# Mutating a nanobody against a Phyllobacterium DUF6894 domain-containing protein

Target, the DUF6894 domain-containing protein: MPLFRFVFDEGEGLDAITPIAFPDHEAAIDAAHKAAKESLIDAVIEGYDPTTWVVRIYNEPGELLKTIFVSDLLRTKTE

Starting nanobody (numbered sequentially, not by an antibody scheme): QVQLQESGGGLVQPGGSLRLSCAASGTRSRSYYMGWYRQAPGKERELVASIYGGALISYAESVEGRFTISRDNVKNTLYLQMNSLKPEDTAMYYCRDEKYGSWGQGTQVTVSS

Modelled complex:
């Protein structure tokens, strides 16, 4: 399975984690969304402001595949 | 500023299971990037598993398929479920806040044949 890199920018520096294998880049992006949602929930509970936080997903050669803005996760639409 | 306290270690037979816990407290104790490390006598401390946000999980090759890392975000507690334990898993186990580099005191796991 291909390796992906995740870089988390939480306003106090960048957190780069050990590359992780996923079947494809869509699976990697979905996992990053889930991780970002959990970090958002915890930040709100603790009284932090996550609105400037971002997650960047790269492939193994270092090409940027996706930038997830944590603030966009706050825009859940009601149906 | 993060304070970490491990628990759940002990003596277990080969093939047995243990569940380690790491309670985190203090400012920024809800860091979403946490890990478990272990150190056997005479060896350097090695990464066992890491987790970011419940979904970005990595394991050392030697434990993949046997260990499961997880986190309870409400309790701010990191877990390591260790199954099919082997004598080679004997070590002091530490949790770490990967963002700030804070370590717990460690909990001993001993797997005796």
């Amino acid at each position: 399975m291909p390796l992906f890199r995740f870089v988390f920018d939480e306003g106090e520096g960048l957190d780069a984690i050990t590359p992780i294998a996923f079947p494809d880049h869509e699976a990697a992006i979905d996992a990053a969304h889930k991780a970002a949602k959990e970090s958002l929930i915890d930040a709100v509970i603790e009284g932090y402001d996550p609105t400037t936080w971002v997650v960047r997903i790269y492939n193994e050669p270092g090409e940027l595949l996706k930038t997830i803005f944590v603030s966009d996760l706050l825009r859940t639409k009601t149906e | 500023q993060v304070q970490l306290q491990e628990s759940g270690g002990g003596l277990v037979q080969p093939g047995g299971s243990l569940r380690l816990s790491c309670a985190a407290s203090g400012t920024r104790s809800r860091s979403y990037y946490m890990g478990w490390y272990r150190q056997a006598p005479g060896k350097e401390r090695e990464l066992v598993a890491s987790i970011y946000g419940g979904a970005l999980i990595s394991y050392a090759e030697s434990v993949e398929g046997r260990f499961t890392i997880s986190r309870d975000n409400v309790k701010n507690t990191l877990y390591l479920q260790m199954n099919s334990l082997k004598p080679e898993d004997t070590a002091m186990y530490y949790c770490r806040d990967e963002k700030y580099g804070s370590w717990g005191q460690g909990t001993q796991v001993t797997v005796s044949s």

All structures and binding effects here are model predictions, and experiments might show something different.

## Mutant 1

The binder's Thr27 went to Ile and Leu56 to Gln. Thr27 had no lasting contact, while Leu56 in CDR2 sat against the target's Phe6, Phe8, Ile17, Ile20, Phe22, Ala31 and Ala35.

In this model, the pair appeared to leave the binder worse at binding. No reliable pose emerged. A polar amide plausibly suited that greasy pocket poorly, though Ile27 may have contributed.

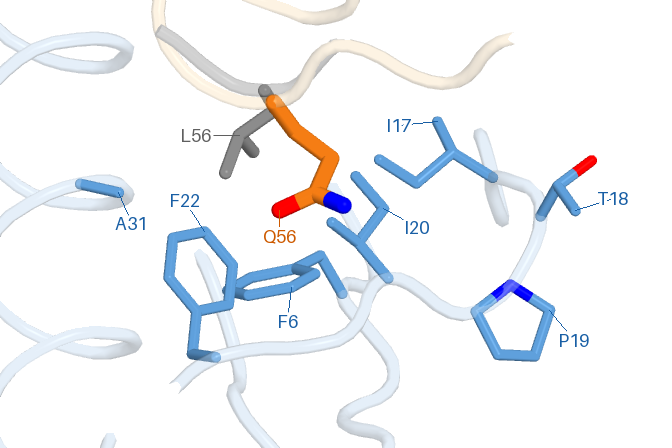
Leu56 to Gln, overlaid on the earlier pose near target Phe6, Ile20 and Phe22, with the old side chain gray, the new one orange and target residues blue. The close-ups each come from a single predicted structure, whose polar contacts are dashed; some don't hold up in repeat predictions, and the text doesn't count them.

## Mutant 2

In CDR1, Arg28 went to Asp, Ser29 to Lys and Tyr32 to Leu. Arg28's backbone had hydrogen-bonded to target Tyr48, and Ser29 had no regular partner. Tyr32 lay against target Ser39 and Asp42 and hydrogen-bonded to the backbone of Ser39 and Ala43.

These changes likely favored complex formation, and were kept. Asp28 hydrogen-bonded to target Tyr48, Lys29 stayed free, and Leu32 rested on the target's Glu38, Ser39 and Asp42. Some contacts with target Glu12 and Asp15 disappeared, so the gain had no obvious structural explanation.

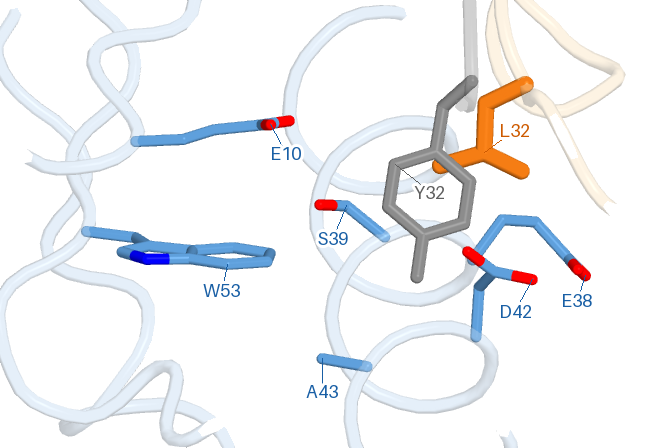
Tyr32 to Leu, beside target Glu38, Ser39 and Asp42.

## Mutant 3

The binder's Ser58 went to Ile and Lys99 to Asn. Ser58 had grazed target Thr18, Pro19 and Ile20. Lys99, in CDR3, formed a salt bridge with target Glu10 and leaned on Asp15.

With these changes, predicted binding went down sharply. The complex could not be placed reliably. Removing a positive charge beside acidic residues was one plausible cause.

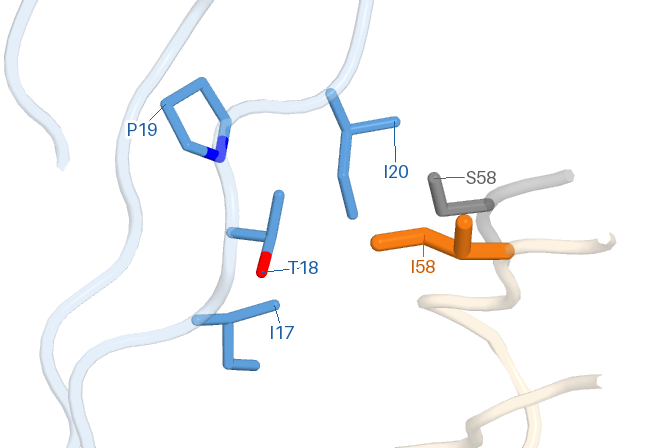
Ser58 to Ile, near target Thr18, Pro19 and Ile20.

## Mutant 4

The binder's Tyr33 went to Trp and Leu56 to Tyr. Tyr33 had touched target Ile17 and hydrogen-bonded to Thr18's backbone, while Leu56 filled the hydrophobic pocket.

The prediction: a much worse binder, with no dependable pose. Both side chains grew, so crowding was possible, as was the cost of burying a hydroxyl.

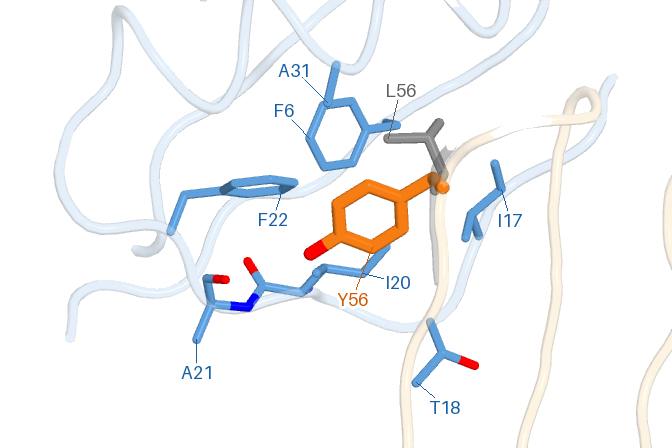
Leu56 to Tyr, overlaid on the earlier pose near target Phe6, Ile20 and Phe22.

## Mutant 5

The binder's Leu32 went to Val, Tyr52 to Val and Ile57 to Pro. Leu32 had rested on the target's Glu38, Ser39 and Asp42, and Ile57 brushed its Ile20. Tyr52 contacted target Phe8, Asp15, Ile17 and Ala35 and hydrogen-bonded to Glu10.

On a quick computed pass, the trio seemed to hurt binding badly. No convincing complex formed. Valine probably could not replace Tyr52's ring, and proline may have distorted CDR2.

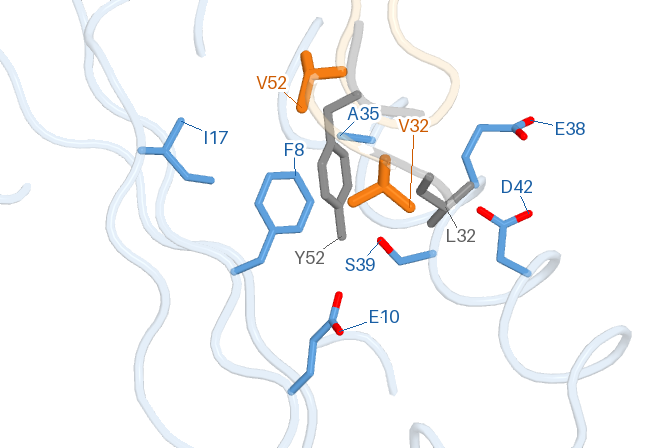
Tyr52 to Val and Leu32 to Val, with target Phe8, Glu10, Ile17 and Ser39.

## Mutant 6

The binder's Leu32 went to Met, Ala55 to Phe and Ser58 to Pro. Leu32 had lain along the target helix at Ser39, Ala55 against target Ala31 and Lys34, and Ser58 lightly against target Thr18 to Ile20.

Relative to the best design so far, the modelled interaction was far weaker. The pose was unresolved. A bulky ring might not have fitted where alanine met the helix, and proline could have strained the backbone.

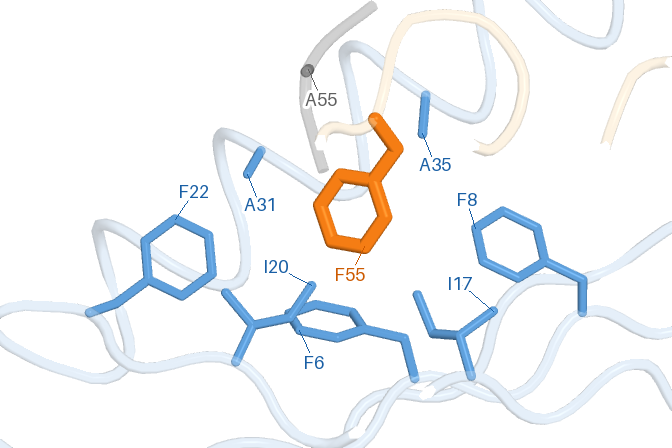
Ala55 to Phe, near target Phe8, Ala31 and Ala35.

## Mutant 7

In CDR2, Gly54 went to Arg and Ser58 to Tyr. Gly54 had no persistent contact, and Ser58 only skimmed target Thr18 to Ile20.

In this model, the pair appeared to leave the binder far better at binding, and both were carried forward. Arg54's backbone hydrogen-bonded to target Glu38, Tyr58 settled on target Thr18, and Lys99 regained a salt bridge with target Asp15. The ring likely added buried surface, while arginine may have complemented the acidic target. Their contributions could not be separated.

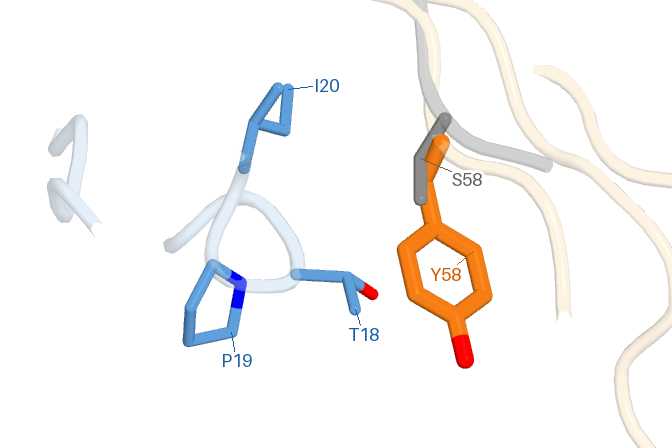
Ser58 to Tyr, beside target Thr18, Pro19 and Ile20.

## Mutant 8

The binder's Ser50 went to Gln and Tyr52 to Leu. Ser50 had just reached target Thr18, while Tyr52 pressed against target Phe8, Ile17 and Ala35.

The pair likely disfavored complex formation, and strongly. No trustworthy pose was found. Since valine at 52 had also accompanied a large drop, losing the ring was the leading suspect.

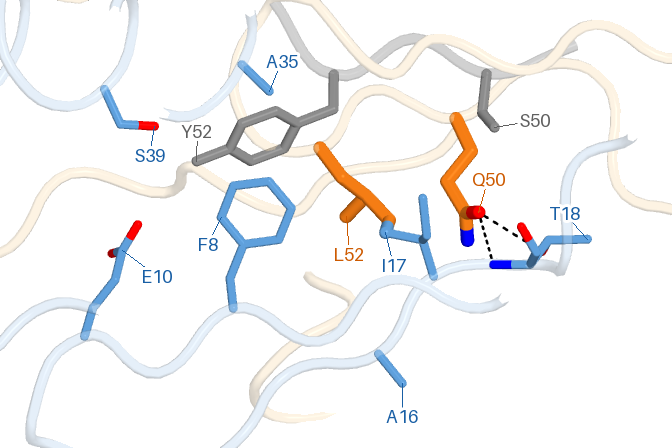
Tyr52 to Leu and Ser50 to Gln, with target Phe8, Ile17, Thr18 and Ala35.

## Mutant 9

The binder's Arg30 went to Phe, Tyr52 to Trp and Ile57 to Asn. Arg30 had formed a salt bridge with target Asp42, Tyr52 met target Phe8, Ile17 and Ala35, and Ile57 grazed target Ile20.

With these changes, predicted binding went down. Trp52 kept those partners, reached target Ser39, and hydrogen-bonded to target Glu10 and Asp15. Asn57 remained marginal and Phe30 found no partner. Arg54 took over the bridge to target Asp42 but lost its bond to Glu38. Losing Arg30 and shifting the neighboring contacts may have outweighed what tryptophan added.

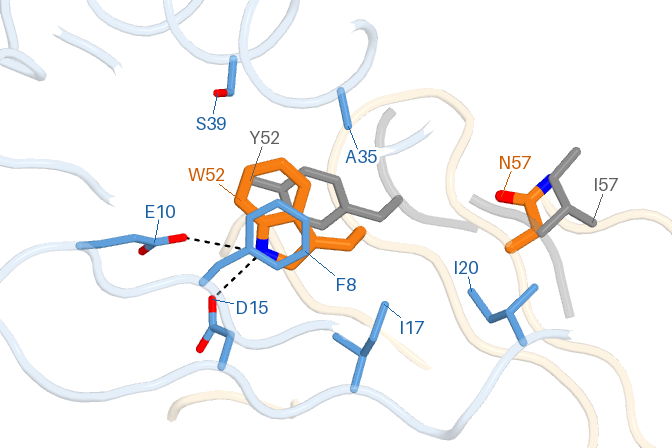
Tyr52 to Trp and Ile57 to Asn, with target Phe8, Glu10, Asp15 and Ile20.

## Mutant 10

The binder's Tyr52 went to Leu and Gly53 to Ser. Tyr52 had covered target Phe8, Ile17 and Ala35, and Gly53 brushed target Glu38.

The computed result: a much worse binder. Leu52 retained only target Ile17, Ser53 touched target Ala35, and Lys99 lost its bridge to target Asp15. Both Leu52 mutants had now fallen steeply, suggesting leucine could not span the tyrosine's site.

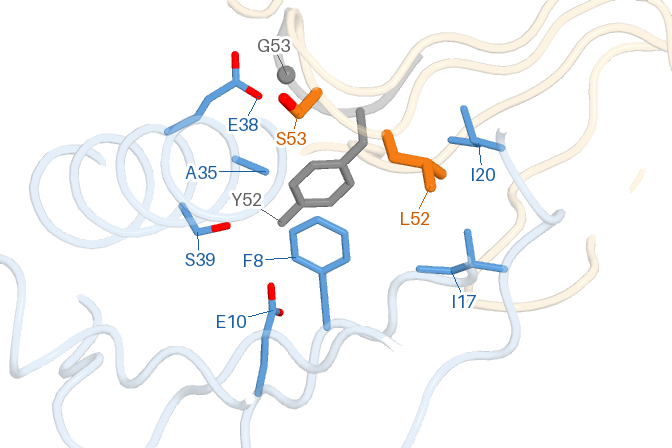
Tyr52 to Leu and Gly53 to Ser, with target Phe8, Ile17, Ala35 and Glu38.

## Mutant 11

The binder's Tyr33 went to Val, Ser50 to Gln and Gly53 to Ser. Tyr33 had contacted target Ile17 and Thr18's backbone. Ser50 and Gly53 only skirted target Thr18 and Glu38, respectively.

On a quick computed pass, the trio seemed to help binding greatly, and it became the best design so far. Val33 nestled against target Phe8, Asp15 and Ile17, its backbone hydrogen-bonding to Asp15. Gln50 hydrogen-bonded to target Thr18's side chain and backbone, and Ser53 to target Glu38. Arg30 gained a salt bridge with target Glu10.

The smaller valine may have let CDR1 sit closer while glutamine took over the bond to target Thr18. Gln50 and Ser53 had each lost alongside Leu52, which cast further suspicion on that leucine, although they might also have needed Val33.

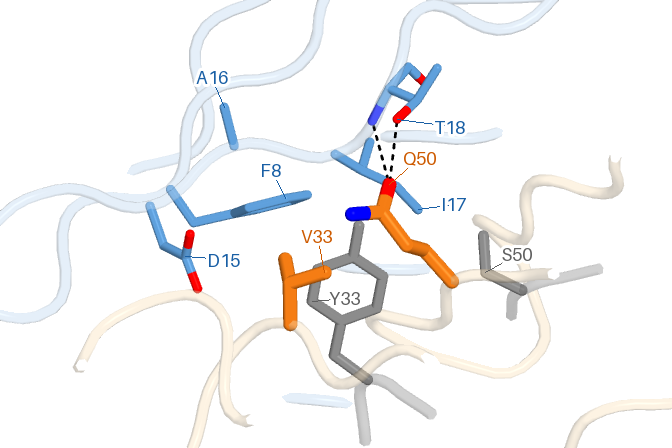
Tyr33 to Val and Ser50 to Gln, with target Phe8, Asp15, Ile17 and Thr18.

## Mutant 12

In CDR2, Tyr52 went to Met, Ser53 to Thr and Leu56 to Ala. Tyr52 had touched target Phe8 and Ala35 and hydrogen-bonded to Glu10 and Ser39. Ser53 bonded to target Glu38, and Leu56 occupied the pocket.

Relative to the best design so far, the predicted interaction was far weaker. No credible pose remained. Alanine probably left the pocket underfilled, and methionine lacked the tyrosine's ring and hydroxyl.

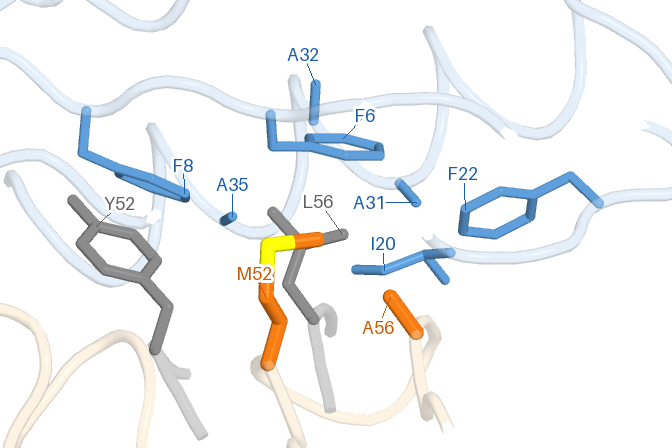
Leu56 to Ala and Tyr52 to Met, with target Phe6, Phe8, Ile20 and Ala35.

## Mutant 13

The binder's Arg30 went to Phe, Gln50 to Arg and Tyr58 to Ile. Arg30 had bridged target Glu10 and Asp42, hydrogen-bonded to Ser39, and lain against Tyr48 and Trp53. Gln50 and Tyr58 both contacted target Ile17 and Thr18.

In this model, the changes appeared to leave the binder far worse at binding, without a reliable pose. Phenylalanine could not make Arg30's salt bridges, a likely cost, but the contacts around target Thr18 were at risk too.

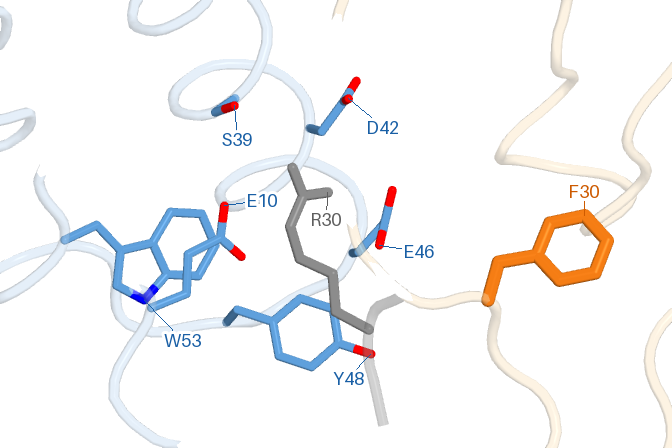
Arg30 to Phe, overlaid on the earlier pose near target Glu10, Asp42, Tyr48 and Trp53.

## Mutant 14

The binder's Leu32 went to Tyr and Leu56 to Ile. Leu32 by now rested on target Glu10 and Asp15, and Leu56 remained in the pocket.

The pair likely disfavored complex formation. Tyr32 only grazed target Asp15, and Arg30 lost its hydrogen bonds to target Ser39 and Tyr48. Ile56 gained target Ile17 but no longer reached Ile20 or Phe22. The pocket may have been sensitive to branching, or tyrosine may have unsettled CDR1.

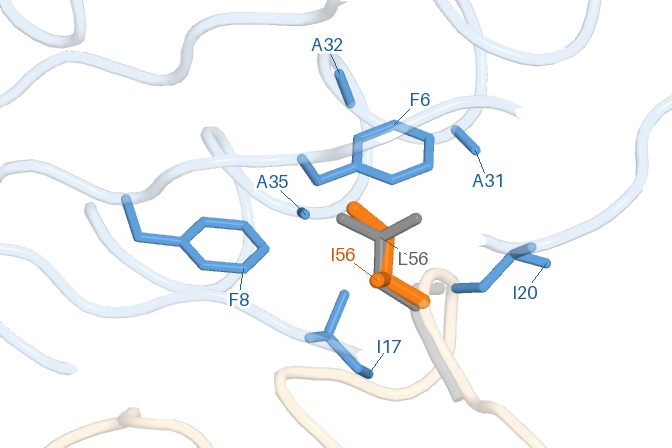
Leu56 to Ile, among target Phe6, Phe8, Ile17 and Ile20.

## Mutant 15

The binder's Leu32 went to Phe, Val33 to Ala and Leu56 to Gly. Leu32 had touched target Glu10 and Asp15, Val33 the target's Phe8, Asp15 and Ile17, and Leu56 the pocket lining.

With these changes, predicted binding went down steeply. The binder had no dependable placement. Trimming both Val33 and Leu56 probably removed much of the hydrophobic contact.

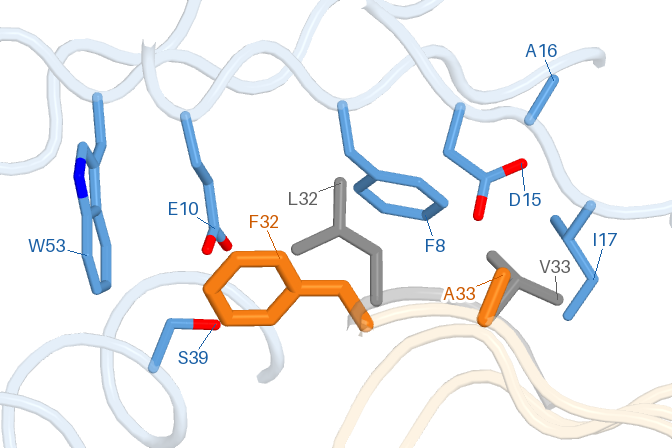
Leu32 to Phe and Val33 to Ala, overlaid on the earlier pose near target Phe8, Glu10, Asp15 and Ile17.

## Mutant 16

The binder's Arg30 went to His, Leu56 to Phe and Glu98 to Asn. Arg30 had bridged target Glu10 and Asp42, Leu56 filled the pocket, and Glu98 brushed target Asp15.

The modelled outcome: a much worse binder. His30 hydrogen-bonded to target Glu10 and Glu46 but formed no salt bridge. Phe56 stayed in the pocket, trading target Phe22 for Ile17, and Asn98 leaned on target Asp15. The shorter, mostly neutral histidine was probably a poor substitute for arginine, though the larger ring at 56 may also have mattered.

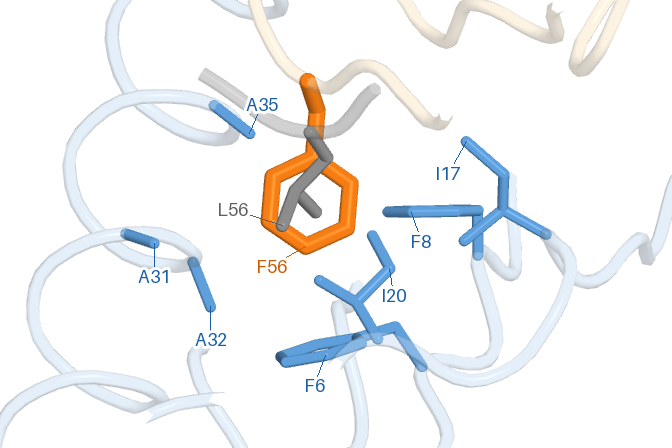
Leu56 to Phe, among target Phe6, Phe8, Ile17 and Ile20.

## What the predictions favor

Mutant 11, which also carried the changes from mutants 2 and 7, was best overall. It had a confidently modelled interface and was predicted to bind far better than the start.

Final sequence: QVQLQESGGGLVQPGGSLRLSCAASGTDKRSLVMGWYRQAPGKERELVAQIYSRALIYYAESVEGRFTISRDNVKNTLYLQMNSLKPEDTAMYYCRDEKYGSWGQGTQVTVSS

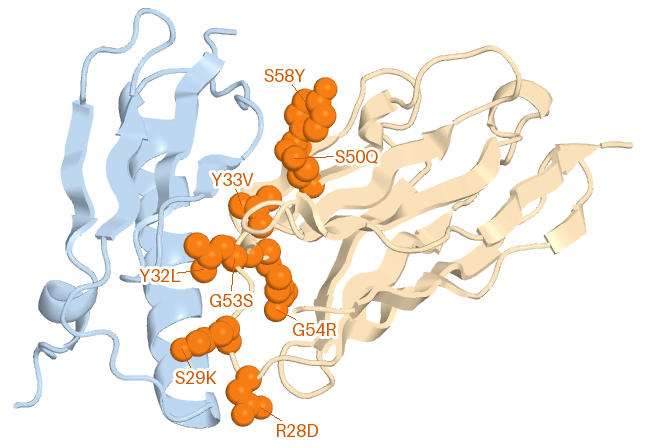
The whole final complex, with the target pale blue, the binder pale orange and side chains that differ from the start as orange spheres.

Every mutant combined changes, so these preferences are inferences. The predictions favor leucine at binder position 56, in the pocket of target Phe6, Phe8, Ile20, Phe22, Ala31 and Ala35. They favor tyrosine at 52, offering a ring to target Phe8 and hydrogen bonds to Glu10 and Ser39, and arginine at 30, spanning target Glu10 and Asp42.

Around those anchors, they favor compact hydrophobic Leu32 and Val33 near target Asp15, polar Gln50 and aromatic Tyr58 at target Thr18, and Ser53 and Arg54 at target Glu38, with Ala55 left small and Lys99 beside target Glu12 and Asp15. They argue against changing the size, shape or polarity of Leu56, replacing Tyr52's ring, removing the charge at 30 or 99, or putting proline at 57 or 58.